The surface covered by the binder, on a bacterial NADPH-dependent FMN reductase-like domain-containing protein, was made of helices and their adjoining loops. It presented leucines, a tyrosine, asparagines, a glutamate and stretches of exposed backbone. All structures and binding outcomes here were computed, and none was tested by experiment.

The target sequence was: MSKNVLIISTSSRKGSNSDLLADEFLRGAQEAGHKVEKITLRDKQIGFCQGCLACLNTGRCAIADDANTIVQKMLVADVIVFATPIYYYEMCGQMKTMLDRSNPLYGSDYRFQDIYLLAAAAEEDDSTMDGAINGLQGWIACFERAHLAGTVFGGGVGAAGEIKGHPALQKAYEMGKAVG

The binder, a 63-residue miniprotein with two helices, started as: MTEEEVKKQLYRFALKAGYLRWMLAAAIDNGNEKATAKVIKWLAELAELVEDHLERAKRELGQ

Predicted complex (target, then binder):
Amino acid sequence: MSKNVLIISTSSRKGSNSDLLADEFLRGAQEAGHKVEKITLRDKQIGFCQGCLACLNTGRCAIADDANTIVQKMLVADVIVFATPIYYYEMCGQMKTMLDRSNPLYGSDYRFQDIYLLAAAAEEDDSTMDGAINGLQGWIACFERAHLAGTVFGGGVGAAGEIKGHPALQKAYEMGKAVG
Amino acid sequence: MTEEEVKKQLYRFALKAGYLRWMLAAAIDNGNEKATAKVIKWLAELAELVEDHLERAKRELGQ
Repeated sequence: MSKNVLIISTSSRKGSNSDLLADEFLRGAQEAGHKVEKITLRDKQIGFCQGCLACLNTGRCAIADDANTIVQKMLVADVIVFATPIYYYEMCGQMKTMLDRSNPLYGSDYRFQDIYLLAAAAEEDDSTMDGAINGLQGWIACFERAHLAGTVFGGGVGAAGEIKGHPALQKAYEMGKAVG
Repeated sequence: MTEEEVKKQLYRFALKAGYLRWMLAAAIDNGNEKATAKVIKWLAELAELVEDHLERAKRELGQ
């Protein structure tokens, strides 16, 4: 069954290692016959949530920026994929900022069930992404139909593009192809 | 389902309850009566989900 797959690439760097993981996931998911859209936060304006909860009254955040469009894409996605560099053993700030703006999805008719996390880091040990996984699981727990369906870690890569040739790229491709 | 799967889902419900607790406190602090009412309703719905989960687990685990 064809699904709507939304990939949110959260790195601020052009040609980043996590963005290359996202590209391979996209390639696999398209080959599996899915409708795939990739969004890069690098060229988006996303302000910080103010904690006002006005969105619970209206269903829409009052801050008029790109986050509102992204939330609408998340609402109708069947699968959401986050790609992030690991900064200070966590998801990058741009990713967290976008997640903070997603309160309009709480209590909505969202469709997503499968959530994936793709991460790249200079450290080689797989446990390097554990903080990002834990943080994302907190977000996922707020959406009872959703679960973390898979993760990919590309370790030992620092410079932009250094992940080229890394086995994590093949793993990301295979995971995208297995979307189902 | 297994006993571990039952526990994992209960943990997820606990995380959701923690977020709803924050939303309730923030809605009250902001004087937002409509948001307060919504969050109270979501807390009630979560309680029903927990009960349904435990009833299913009892049936499937033979208890």

Binder helix 1 lay across the site, with Arg12 and Lys16 near target Ala141 and Glu144, Tyr19 and Leu20 against target Tyr106, and Asn30 at the backbone of target Gly51 and Cys52. Helix 2 added Trp42 against target Leu56 and Tyr106. All replacements were made in the binder, and each variant was compared with the working design, the best found up to that point.

The pair p.Arg12Tyr/p.Tyr19Val, in helix 1, was predicted to weaken binding greatly. Arg12 had hydrogen-bonded to the backbone of target Ala146, and Tyr19 to target Asn103. Valine could not supply the latter bond, but the variant could not be placed reliably on the target, so its contacts remained unknown. The starting design stayed.

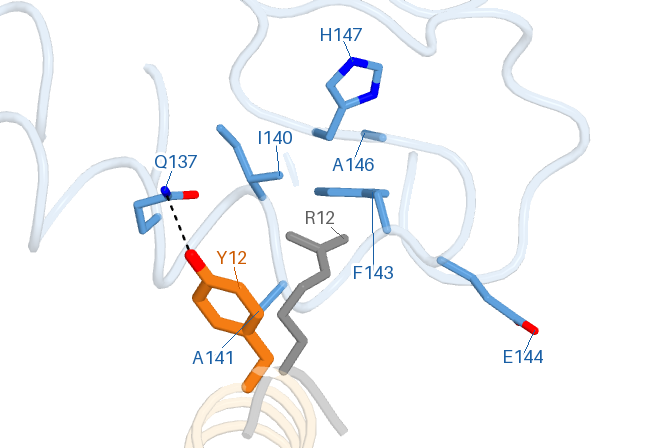
The replacement p.Arg12Tyr, with the old side chain gray, the new one orange, and target residues including Ala141 and Ala146 blue. Throughout, dashed lines are the polar contacts of just the one model drawn; the text follows the consensus of the predictions, so the two can differ.

Also in helix 1, p.Phe13Tyr/p.Lys16Arg appeared to improve predicted binding. Phe13 had made no lasting contact, whereas tyrosine, with its added hydroxyl, hydrogen-bonded to target Glu144 and rested against it. Arg16 kept the lysine's salt bridge to Glu144 and added a hydrogen bond to the backbone of target Ala141, as its several donor groups allowed. Either replacement could have helped, and both entered the working design.

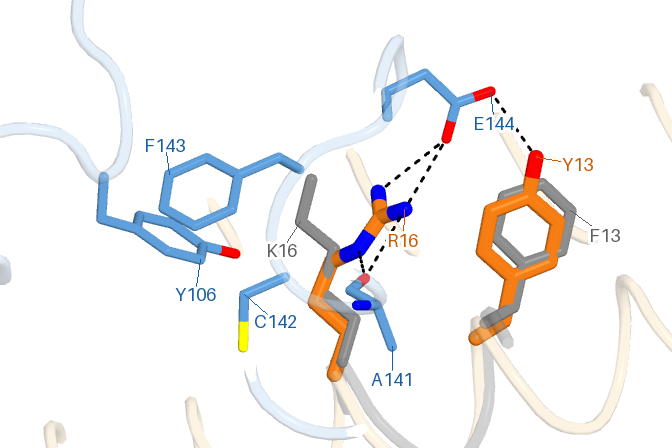
The replacements p.Phe13Tyr/p.Lys16Arg beside target Tyr106, Ala141 and Glu144.

With p.Leu49Lys/p.Leu54Glu in helix 2, the modelled binder engaged the target better than the working design did. Leu49 had only grazed target Glu144, while lysine lay against it, plausibly offering a complementary charge. Position 54 stayed out of contact, and binder Met23 shifted from target Tyr106 to Asn103. Both replacements were kept.

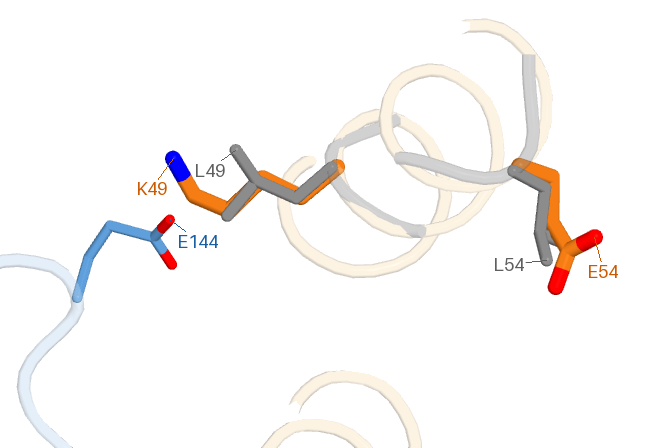
The replacements p.Leu49Lys/p.Leu54Glu with target Glu144.

The variant p.Arg12Asp/p.Lys34Leu seemed to hurt predicted binding and was dropped. Asp12 still touched target Ala141 but lost the arginine's hydrogen bonds to the backbone of target Phe143 and Ala146. A carboxylate cannot donate to backbone carbonyls, which may have outweighed the closer contact of Leu34, in helix 2, with target Asn57.

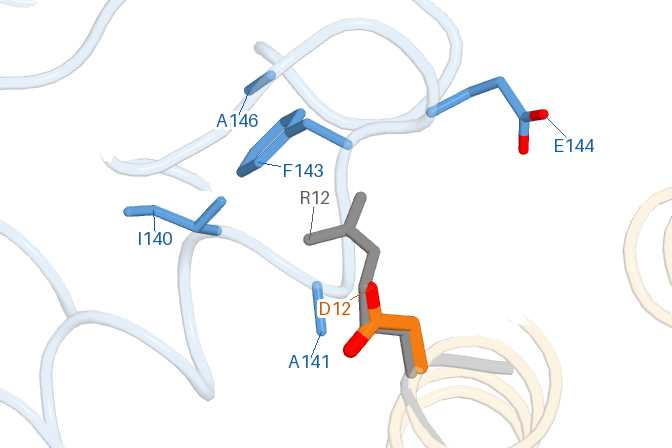
The replacement p.Arg12Asp near target Ala141, Phe143 and Ala146.

The computed effect of p.Asn30Ser/p.Ala35Pro was unfavorable. The shorter Ser30 lost the hydrogen bonds to the backbone of target Gly51 and Cys52. Pro35 kept contact with target Leu56 and reached Asn57, but binder Asn32 lost its hydrogen bond to that asparagine, perhaps because proline disturbed helix 2. Neither replacement was kept.

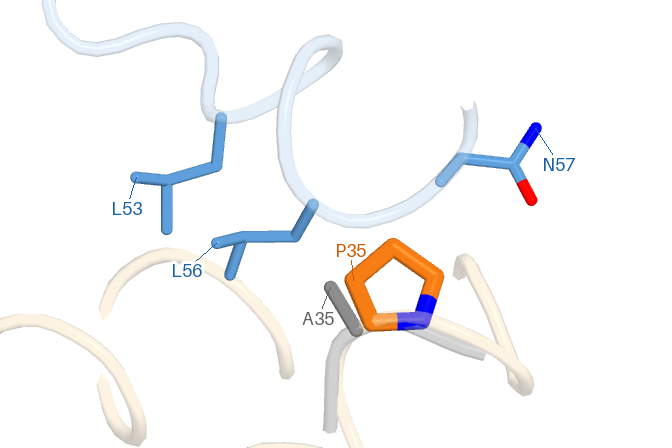
The replacement p.Ala35Pro with target Leu53, Leu56 and Asn57.

Applied to the working design, p.Tyr13Gln/p.Lys34Gln yielded a looser predicted binder, which was set aside. Gln13 lost the tyrosine's hold on target Glu144, possibly for lack of reach. Gln34 settled against target Asn57, which the lysine had hardly met, and binder Lys49 gained a salt bridge to Glu144, apparently without compensating.

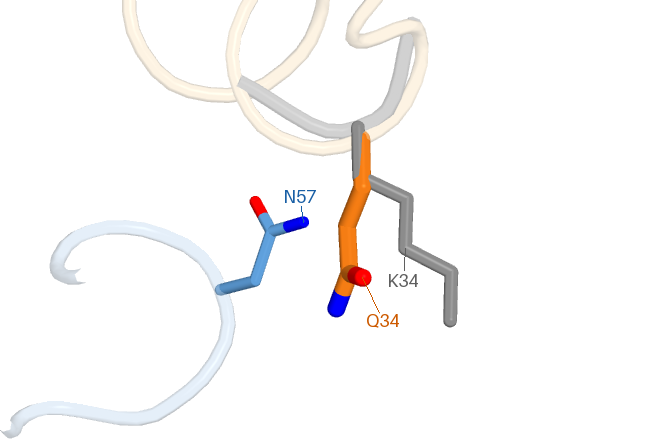
The replacement p.Lys34Gln beside target Asn57.

The pair p.Asn30Ser/p.Asn32Leu was predicted to weaken binding sharply and was discarded. Ser30 merely brushed target Cys52, and Leu32, in the binder's loop, traded the hydrogen bond to target Asn57 for contact with target Leu53. Nonpolar packing seemingly did not repay the loss of both asparagines' bonds.

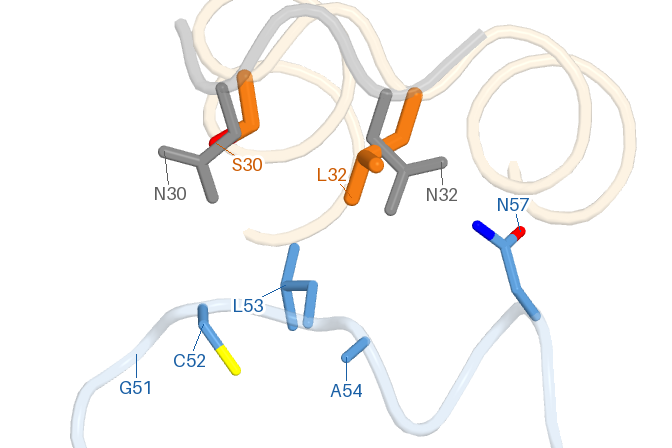
The replacements p.Asn30Ser/p.Asn32Leu near target Cys52, Leu53 and Asn57.

Next, p.Arg16Ser/p.Ala35Leu appeared to impair modelled binding severely and was dropped. No dependable complex emerged. Serine, small and uncharged, could not reproduce the arginine's salt bridge to target Glu144, and leucine might have crowded target Leu56 where alanine had fitted, but both explanations remained conjecture.

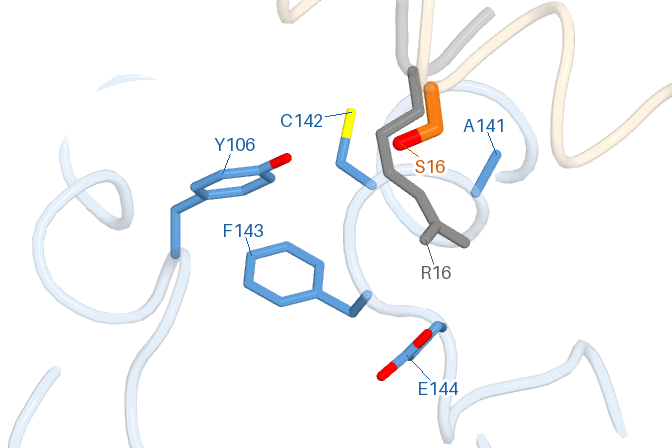
The replacement p.Arg16Ser with target Tyr106, Cys142 and Glu144.

With p.Glu5Ser/p.Glu55Ala in place, the target was predicted to be engaged about as well as before. Each helix lost a negative charge, but neither position made lasting contact with the target before or after the change. The working design stayed.

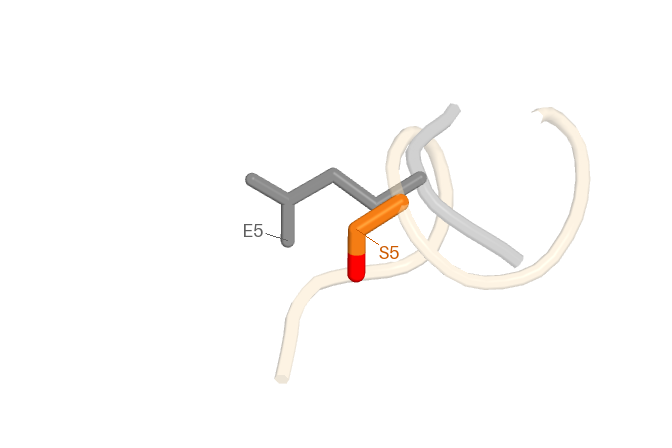
The replacement p.Glu5Ser, with no target residue close enough to draw.

The variant p.Asn30Asp/p.Val39Leu seemed to hurt computed binding and was not kept. Aspartate, lacking asparagine's amide donor, lost the backbone bonds to target Gly51 and Cys52. Leu39, in helix 2, pressed against target Leu56 where valine had only grazed it, but binder Met23 lost that contact and binder Trp22 left target Leu53, suggesting crowding.

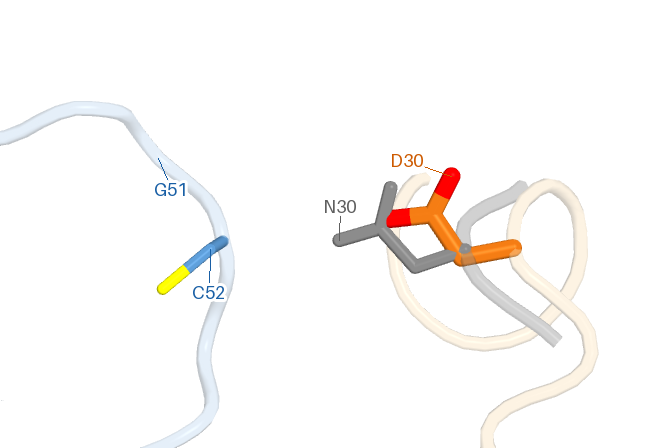
The replacement p.Asn30Asp beside target Gly51 and Cys52.

The predicted effect of p.Leu15Ile/p.Asn30Asp, both in helix 1, was strongly unfavorable, and the pair was dropped. Asp30 again failed to make the backbone bonds, while Ile15 touched target Ala141 as leucine had. The contacts did not explain why the penalty exceeded that of the previous variant.

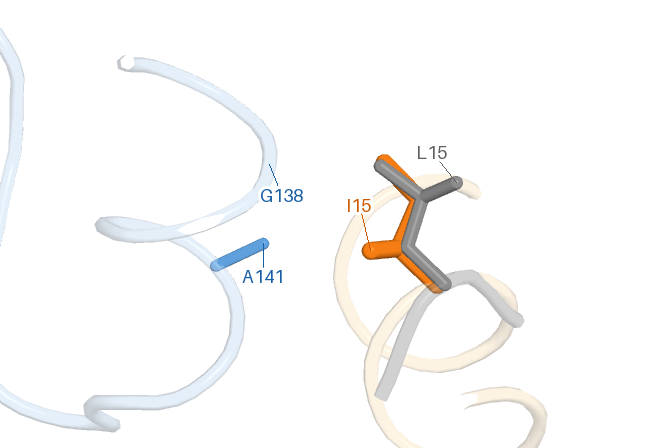
The replacement p.Leu15Ile near target Gly138 and Ala141.

Introducing p.Tyr19Thr/p.Ala27Met into helix 1 yielded a much looser predicted binder, which was discarded. Thr19 still touched target Cys142 but was presumably too short to keep the bond to target Asn103. The bulkier Met27 settled on target Leu53, while binder Ala26 lost that contact and binder Met23 left target Leu56 and Asn103.

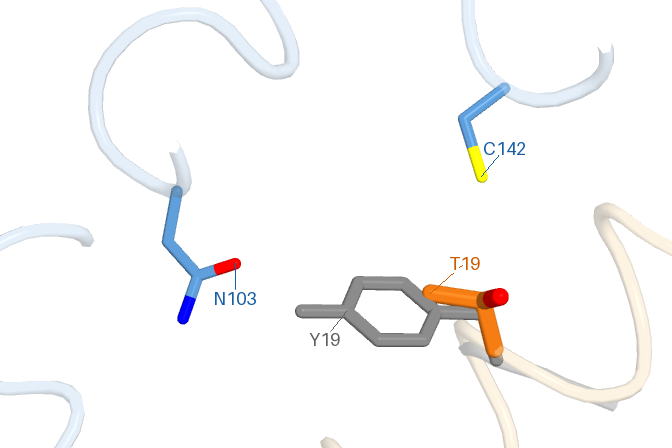
The replacement p.Tyr19Thr with target Asn103 and Cys142.

The pair p.Tyr13Leu/p.Leu20Phe was computed to weaken binding greatly and was set aside. Leu13, with no hydroxyl to offer, lost contact with target Glu144. Phe20 stayed against target Tyr106, but binder Arg16 left that tyrosine, possibly displaced by the added bulk.

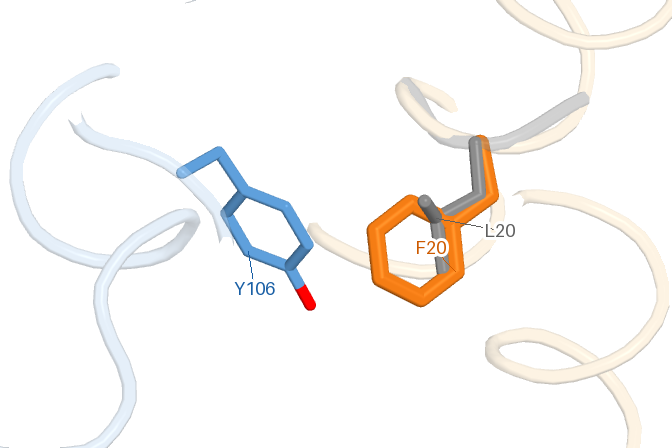
The replacement p.Leu20Phe beside target Tyr106.

The variant p.Leu20Trp/p.Lys49Arg appeared to impair predicted binding severely and was dropped. Trp20 only skimmed target Tyr106, and binder Arg16 again left it, suggesting that large rings fitted poorly here. Arg49 formed a salt bridge to target Glu144, but binder Tyr13 lost its hydrogen bond there.

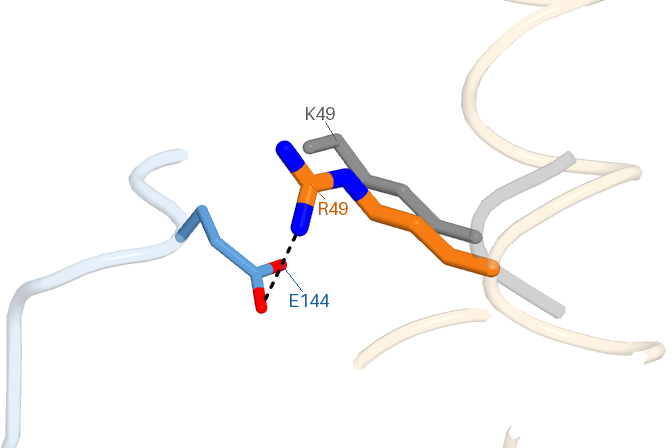
The replacement p.Lys49Arg beside target Glu144.

With p.Ile40Arg/p.His53Tyr in helix 2, the modelled binder engaged the target better, and both replacements were kept. Neither position lay against the target before or after. At target Glu144, binder Lys49 gained a salt bridge while binder Tyr13 lost its hydrogen bond, an exchange that did not clearly explain the gain.

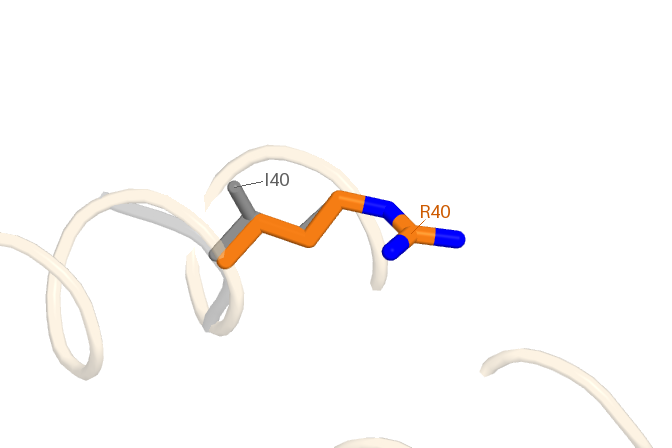
The replacement p.Ile40Arg, with no target residue close enough to draw.

The variant p.Arg21Lys/p.Arg59Glu seemed neutral for predicted binding. Both positions, one in each helix, remained off the interface, which probably explained why even a charge reversal mattered little. The working design stayed.

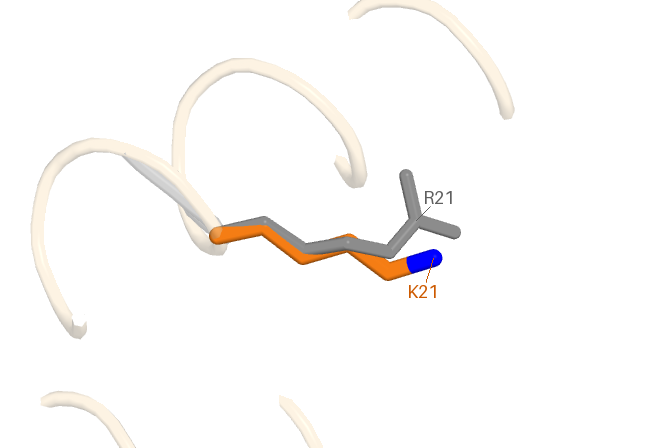
The replacement p.Arg21Lys, with no target residue close enough to draw.

The best design carried p.Phe13Tyr/p.Lys16Arg/p.Ile40Arg/p.Leu49Lys/p.His53Tyr/p.Leu54Glu. It had a confidently modelled interface and was predicted to bind far better than the start.

Its sequence was: MTEEEVKKQLYRYALRAGYLRWMLAAAIDNGNEKATAKVRKWLAELAEKVEDYEERAKRELGQ

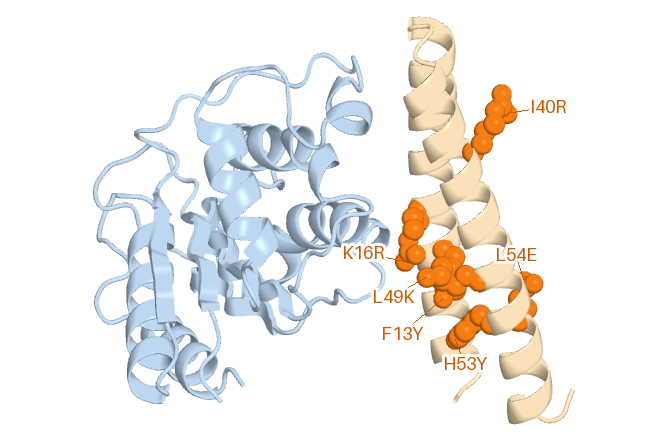
The final complex, with the target pale blue, the binder pale orange and the replaced side chains as orange spheres.

The predictions favored long cationic side chains around the target's Ala141 to Ala146 stretch: binder Arg12 for backbone hydrogen bonds, and binder Arg16 and Lys49 for salt bridges to target Glu144, with binder Tyr13 nearby. In the middle, they favored binder Tyr19 bonded to target Asn103 and a nonpolar binder face of Leu20, Trp22, Met23, Ala26, Ala35 and Trp42 over target Leu53, Leu56 and Tyr106. At the far end, they favored amides, binder Asn30 and Asn32, facing target Cys52 and Asn57. Although paired replacements left individual blame uncertain, the predictions argued against removing these hydrogen-bond donors, placing an aromatic ring at binder position 20, and enlarging binder positions 27, 35 or 39.